# Mutating a minibinder against a sorghum glutaredoxin domain

The starting design is a 78-residue helical minibinder that lays its first two helices against a glutaredoxin domain-containing protein from Sorghum bicolor.

Target: MDRMAKLASERAVVVFTASNCSMGDVVASLLNSLGVNAAVHDLDRDPRGQEMERELASRLGAGAGGRGSPAVPAVFVGGHLVGGTSRVMALHLAGELVPMLKSAGALWL

Starting design: SEKFIKKLKKFSYEAIEQGEDIELIAAFIFSLAKTMDKKEGKRMLKEFLEVLKEFKKSNPDEKAEKAMKEVEEEIKKQ

Predicted starting complex, target first:
């Protein structure tokens, strides 16, 4: 099984980030404030981290059309990539983040 | 809390440096500031304003200038 796919499927919500990434910290804090304790995985601490970073940058960049998109943070819900920082901000502002988390069983109320 | 405001300030620095949409960042910061008590929310907005001022010094940017004006107006409302 692909290491990224394995890690992304371990919890209802998984955040790939880096140990020195403030954007990842805020995303995790936002999820926590909504009642979700996401699994947080630091790519810079993983021996396969550069490989996963390249894959995430490709997936996030392909969806955005911009080639400057960072690989982290990357949020997975129910094993599916939701997006990075800008997508999380947009979903939160649109009021769509909580319904998405409920649909995935990450929230009960 | 003071700890969360520090995290949000650092977040805004990093997001801007990585090329995230400044108007999206501002809207997100405004949304979070409204969930804080008024004193903390106003403080967060002032910290974000400092981030925008620093960014503008090295990167003249119409969006940054517009965001600064919007932050200043929001601070006056508080």
């Amino acid at each position: 099984m692909d290491r990224m796919a394995k890690l992304a499927s371990e919890r209802a919500v998984v955040v790939f980030t880096a140990s020195n990434c403030s954007m990842g910290d805020v995303v995790a804090s936002l999820l926590n404030s909504l009642g979700v304790n996401a699994a947080v995985h630091d790519l810079d601490r993983d021996p396969r981290g550069q490989e996963m970073e390249r894959e995430l940058a490709s997936r996030l960049g392909a969806g955005a059309g911009g080639r400057g998109s960072p690989a982290v943070p990357a949020v997975f819900v129910g094993g599916h990539l939701v997006g990075g920082t800008s997508r999380v901000m947009a979903l939160h502002l649109a009021g769509e983040l909580v319904p998405m988390l409920k649909s995935a069983g990450a929230l009960w109320l | 809390s003071e700890k969360f405001i520090k995290k949000l300030k650092k977040f805004s620095y990093e997001a801007i440096e990585q090329g995230e949409d400044i108007e999206l960042i501002a809207a997100f910061i405004f949304s979070l500031a409204k969930t804080m008590d008024k004193k903390e929310g106003k403080r967060m907005l002032k910290e974000f304003l400092e981030v925008l001022k620093e960014f503008k010094k090295s990167n003249p940017d119409e969006k940054a200038e517009k965001a600064m004006k919007e932050v200043e107006e929001e601070i006056k409302k508080q």

The site is mostly helical, with target M23, V26, L30, M89 and L93 forming a hydrophobic surface. Binder F11, on helix 1, and F28, on helix 2, both reach target V26 and M89. All structures and binding outcomes here are computed, not measured. Each design is built on and compared with the best so far, the incumbent.

## L8->G/Q18->M

On binder helix 1, L8 touches target V26, and Q18 meets target M23 and P70. Predicted affinity falls. M18 keeps both partners, but G8 hardly reaches V26. Glycine, which removes packing and tends to destabilize helices, is the likelier culprit.

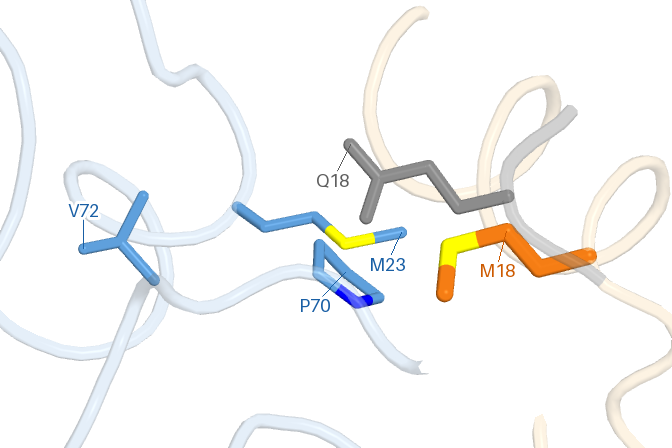
Q18->M near target M23, P70 and V72, with the old side chain gray, the new one orange and target residues blue. Only one of the repeated predictions is pictured each time, with dashes for its possible hydrogen bonds; only those that persist from model to model count as bonds in the text.

## K10->R/F28->A

Binder K10 rests against target S22, while F28 spans target V26, L30, M89 and H92. This design is expected to be a much weaker binder, and no reliable complex emerges. Arginine resembles lysine, so I suspect the cavity left by the ring.

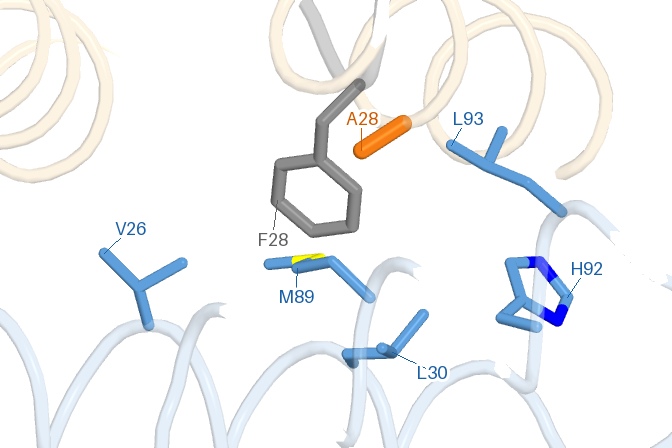
F28->A beside target V26, L30, M89 and H92.

## A27->I/F28->M

Binder A27 touches target L93, right beside F28. Predicted affinity drops sharply, leaving the placement uncertain. Flexible methionine may be a poor substitute for a flat ring, though isoleucine could also contribute.

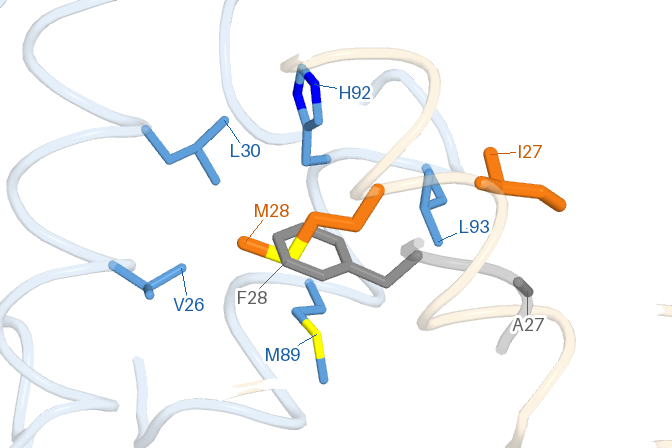
F28->M and A27->I near target L30, M89 and L93.

## F4->W/F28->I

Binder F4 lies against target S29 and changes together with the central F28. The pair is predicted to weaken binding greatly, with no convincing docking. Short, branched isoleucine probably cannot cover the same surface, but tryptophan's effect is not separable.

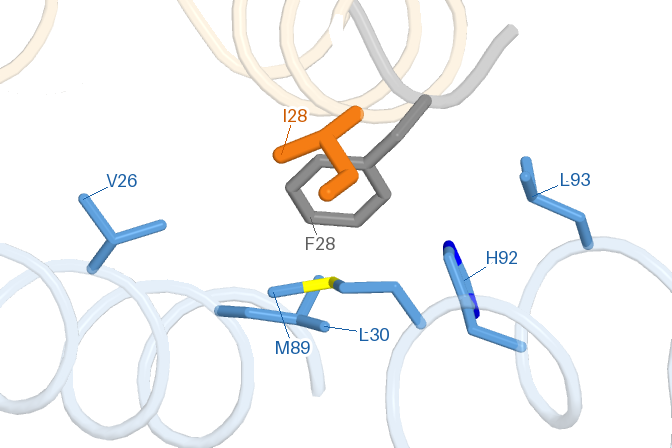
F28->I among target V26, L30, M89 and H92.

## K7->L/L32->T

Binder K7 only grazes target V26 and S29, as L32 does target H92. Predicted affinity is essentially unchanged. L7 gains target S22, D25 and V26, but T32 has no steady partner and F28 loses target L30, so the changes may cancel.

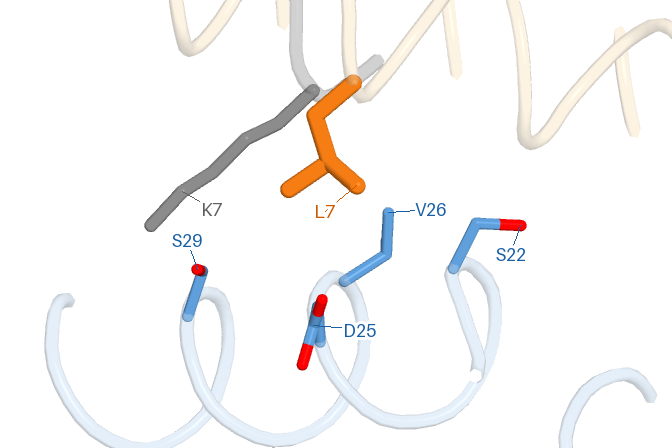
K7->L near target S22, D25, V26 and S29.

## A15->L/A27->R

Binder A15 scarcely reaches target M23, and A27 contacts target L93. The pair is expected to enhance affinity and becomes the incumbent. L15 meets target M23, T85 and M89, plausibly filling space that alanine leaves empty. R27 keeps L93, presumably through its aliphatic stem. Elsewhere, binder K7 forms a salt bridge with target D25, and binder E20 a hydrogen bond to target S86.

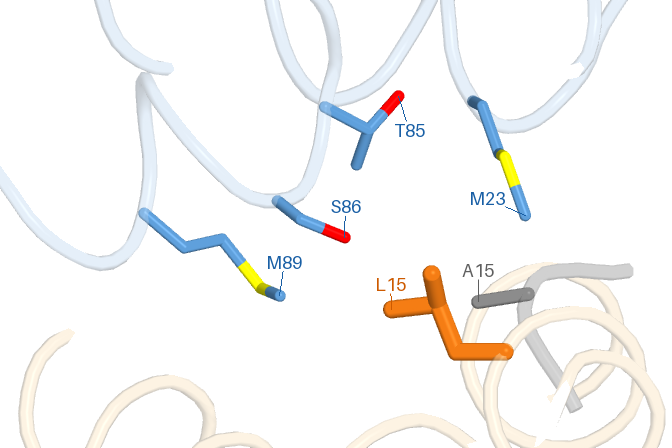
A15->L beside target M23, T85, S86 and M89.

## L24->F/M36->K

Binder L24, on helix 2, now touches target M89 and L93, while loop residue M36 has no steady partner. This design comes out ahead in the prediction, and both mutations are kept. F24 adds target A90, and K36 hydrogen-bonds to target S29. Binder S31, L32 and T35 also engage target H92, L30 and S33, respectively. The broader ring and the new polar contact could both help seat helix 2.

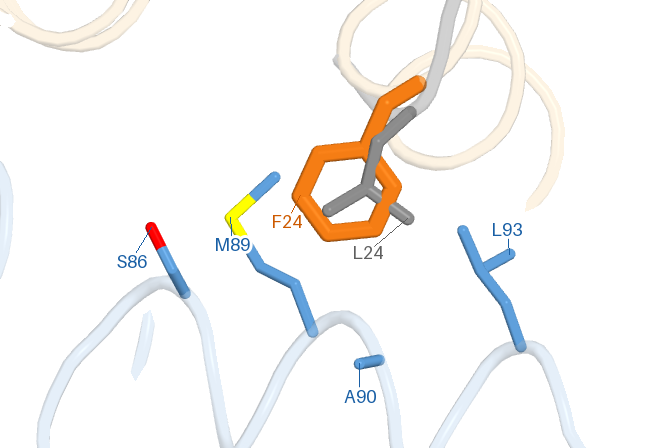
L24->F near target S86, M89, A90 and L93.

## S31->N/T35->N

Binder S31 hydrogen-bonds to target H92, and T35 sits against target S33. The prediction is about level, so the incumbent stays. N31 preserves the bond and adds target L93, while N35 disengages and binder K36 loses its bond to target S29. These peripheral contacts seem negotiable.

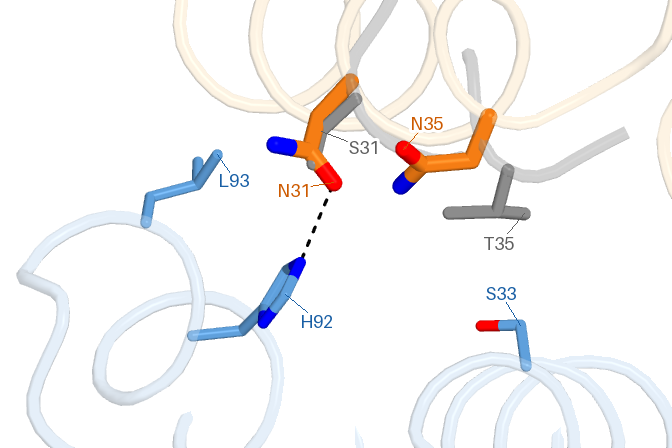
S31->N and T35->N near target S33, H92 and L93.

## F11->Y/T35->N

Binder F11 nestles among target M23, V26, T85 and M89, while T35 borders target S33. Predicted affinity falls steeply, and no trustworthy arrangement is found. Since N35 is tolerated in the preceding design, suspicion falls on tyrosine, whose hydroxyl may be crowded or buried without a partner.

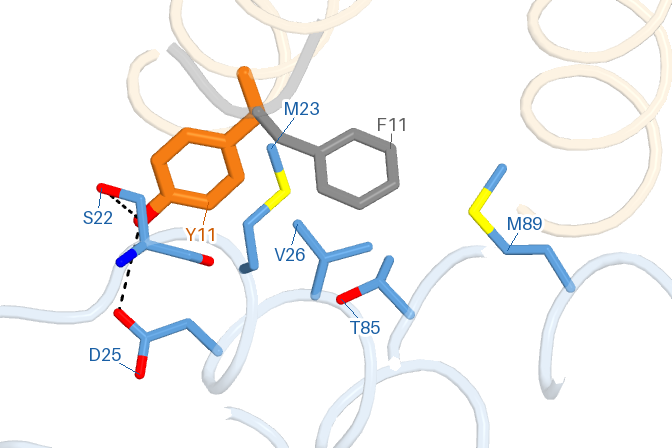
F11->Y among target M23, V26, T85 and M89.

## E20->R/F28->Y

Binder loop residue E20 hydrogen-bonds to target S86, and F28 occupies the patch around target L30. The design comes out far behind in the prediction, without a dependable pose. Either reversing the loop's charge or pushing a hydroxyl into a hydrophobic patch could be responsible.

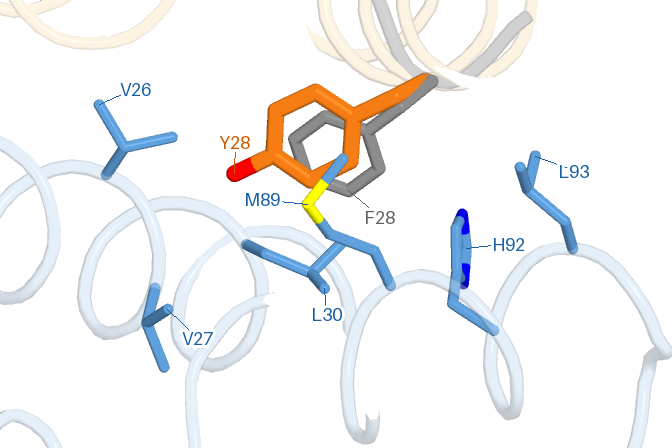
F28->Y, overlaid on the incumbent's pose, near target V26, L30, M89 and H92.

## Q18->M/E47->G

Binder Q18 now touches only target P70, and E47, on helix 3, makes no steady target contact. The pair is predicted to strengthen binding and is carried forward. M18 reaches target M23 as well as P70, nonpolar neighbors that suit methionine, although binder L15 loses M23. G47 stays off the interface, but an indirect contribution cannot be excluded.

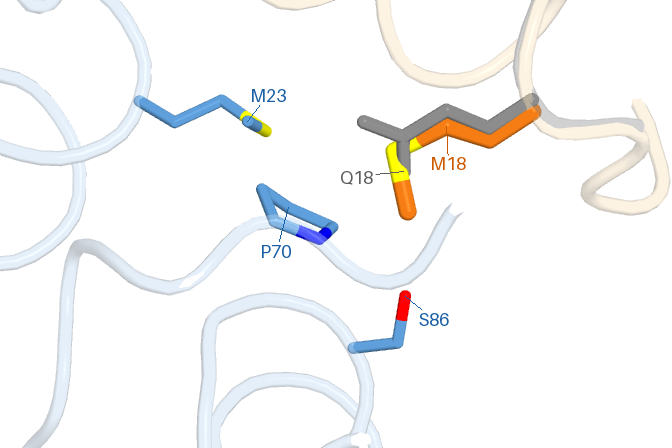
Q18->M near target M23, P70 and S86.

## S58->A/K66->N

Neither binder S58, on helix 3, nor K66, on helix 4, holds a contact with the target. Predicted affinity stays about the same, and the pair is not kept. The replacements remain off the interface too, which probably explains the indifference.

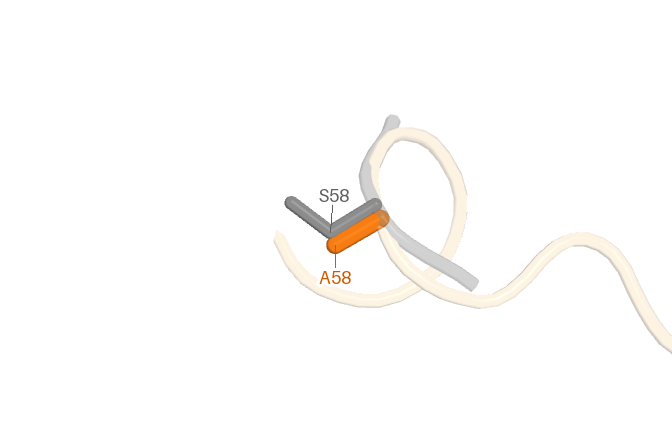
S58->A, with no target residue close enough to draw.

## K10->S/M18->V

Binder K10 touches target S22, and M18 covers target M23 and P70. The prediction shows no real difference. S10 only brushes S22, and V18 gives up both partners, just skimming target R67. Binder L15 regains M23, perhaps compensating, so methionine at 18 looks dispensable.

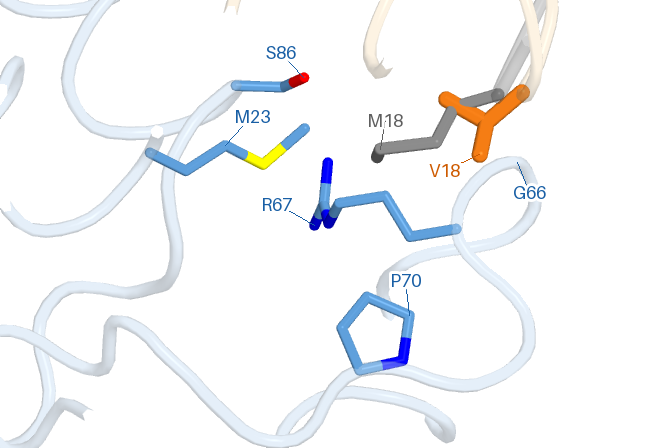
M18->V near target M23, R67 and P70.

## K10->G/L32->F

Binder K10 again starts against target S22, with L32 against target L30. Expected affinity holds steady. G10 nearly loses S22, while F32 spreads over target V26, S29 and L30. However, binder F28 loses V26 and binder T35 loses target S33, suggesting that the new ring mainly redistributes packing.

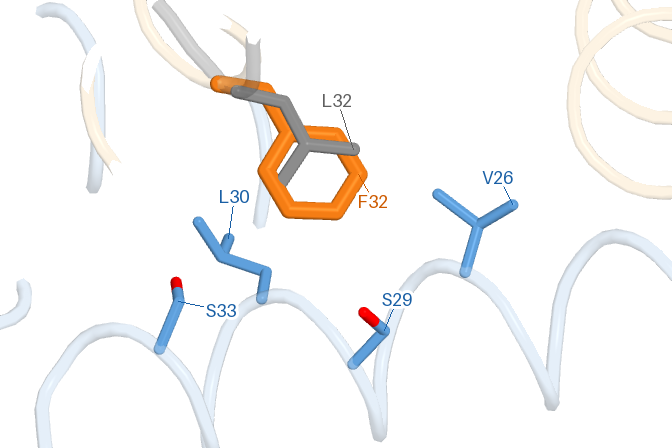
L32->F beside target V26, S29, L30 and S33.

## L32->F/E62->K

Binder L32 contacts target L30, whereas E62, on helix 4, has no steady partner. The design ties with the incumbent in the prediction and does not replace it. K62 stays uninvolved. F32 again gains target V26 and S29 as binder F4 and F28 lose V26, consistent with competition for one surface.

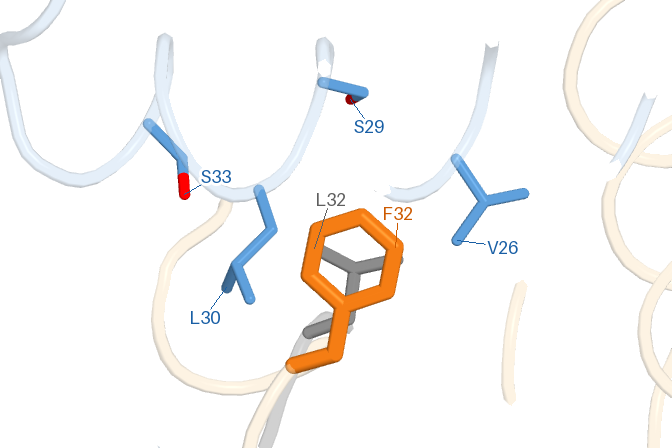
L32->F near target V26, S29, L30 and S33.

## K7->L/L15->N

Binder K7 makes the salt bridge to target D25, and L15 leans on target M89. The pair is expected to reduce affinity. L7 touches target S22, D25 and V26 but cannot pair charges, and N15 trades M89 for target M23. Binder F4 and L8 also lose V26. L7 is tolerated earlier, before the bridge forms, so either the lost bridge or a polar amide among methionines may matter here.

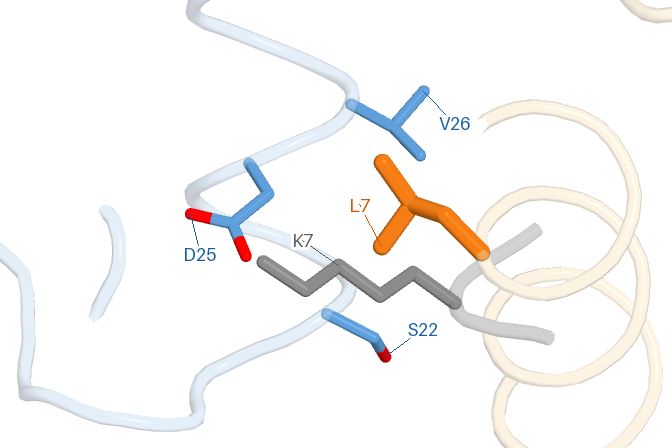
K7->L beside target S22, D25 and V26.

## E20->P/F24->V

Binder E20 bonds to target S86, and F24 covers target M89, A90 and L93. This is expected to be a far weaker binder. P20 cannot make the bond, V24 hardly reaches M89 or L93, and binder F11 loses M89. Valine is probably too short, and proline may also distort the loop.

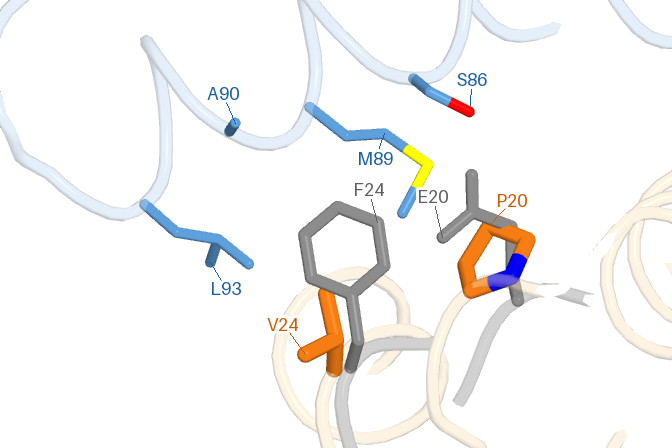
F24->V and E20->P near target S86, M89, A90 and L93.

## F11->I/L15->N

Binder F11 contacts target M23, V26, T85 and M89, with L15 sharing M89 one turn along. Predicted affinity plunges, and the binder has no credible placement. The setback exceeds that of the other N15 design, hinting that isoleucine cannot fill the ring's space.

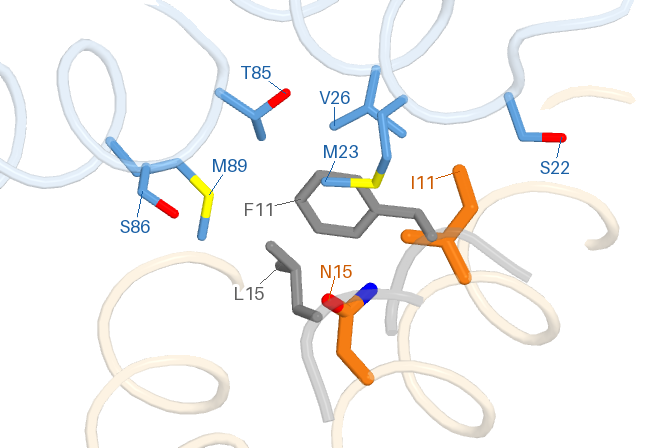
F11->I and L15->N near target M23, V26, T85 and M89.

## K10->L/F28->L

Binder K10 borders target S22, while F28 bridges target V26, L30, M89 and H92. The pair is predicted to weaken binding severely. L10 makes only glancing contact, and L28 retains just M89. Binder L15 and R27 also lose target M89 and L93, respectively. Since position 10 tolerates serine and glycine in other designs, the missing ring is the likelier cause.

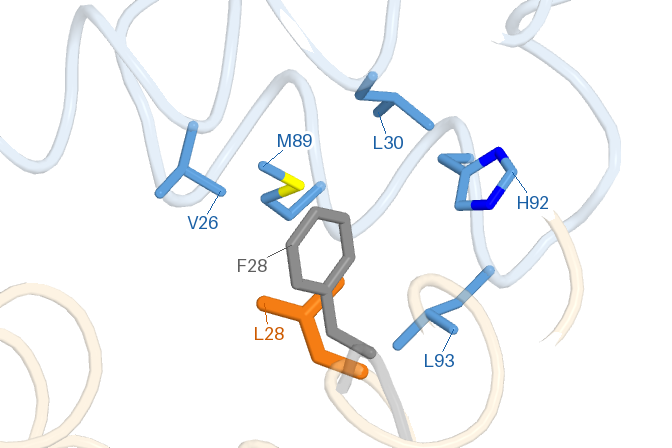
F28->L among target V26, L30, M89 and H92.

## What this target wants

The best design carries A15->L/Q18->M/L24->F/A27->R/M36->K/E47->G. Its modelled interface is confident, and it is expected to be a much stronger binder than the start.

Final design: SEKFIKKLKKFSYELIEMGEDIEFIARFIFSLAKTKDKKEGKRMLKGFLEVLKEFKKSNPDEKAEKAMKEVEEEIKKQ

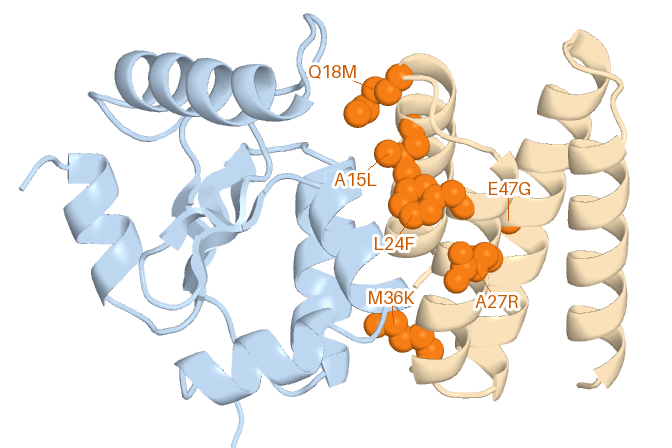
The final complex, with the target pale blue, the binder pale orange and side chains that differ from the start as orange spheres.

The predictions favor phenylalanine at binder positions 11 and 28, flanking target V26 and M89. Every design replacing either ring fares far worse, even with tyrosine, though each also carries a second mutation. Around that core, they favor leucine at binder 15 against target M89, a large hydrophobe at 24 over target M89, A90 and L93, and retaining leucine at 8 against target V26.

At the rim, the favored design pairs binder K7 with target D25, E20 with target S86, S31 with target H92 and K36 with target S29, although none of these is shown to be essential alone. Binder positions 10, 18, 31, 32 and 35 accept some variation, and extra contacts there need not raise predicted affinity. The changes to avoid are those that shrink the core side chains or bring polar groups into their hydrophobic surroundings.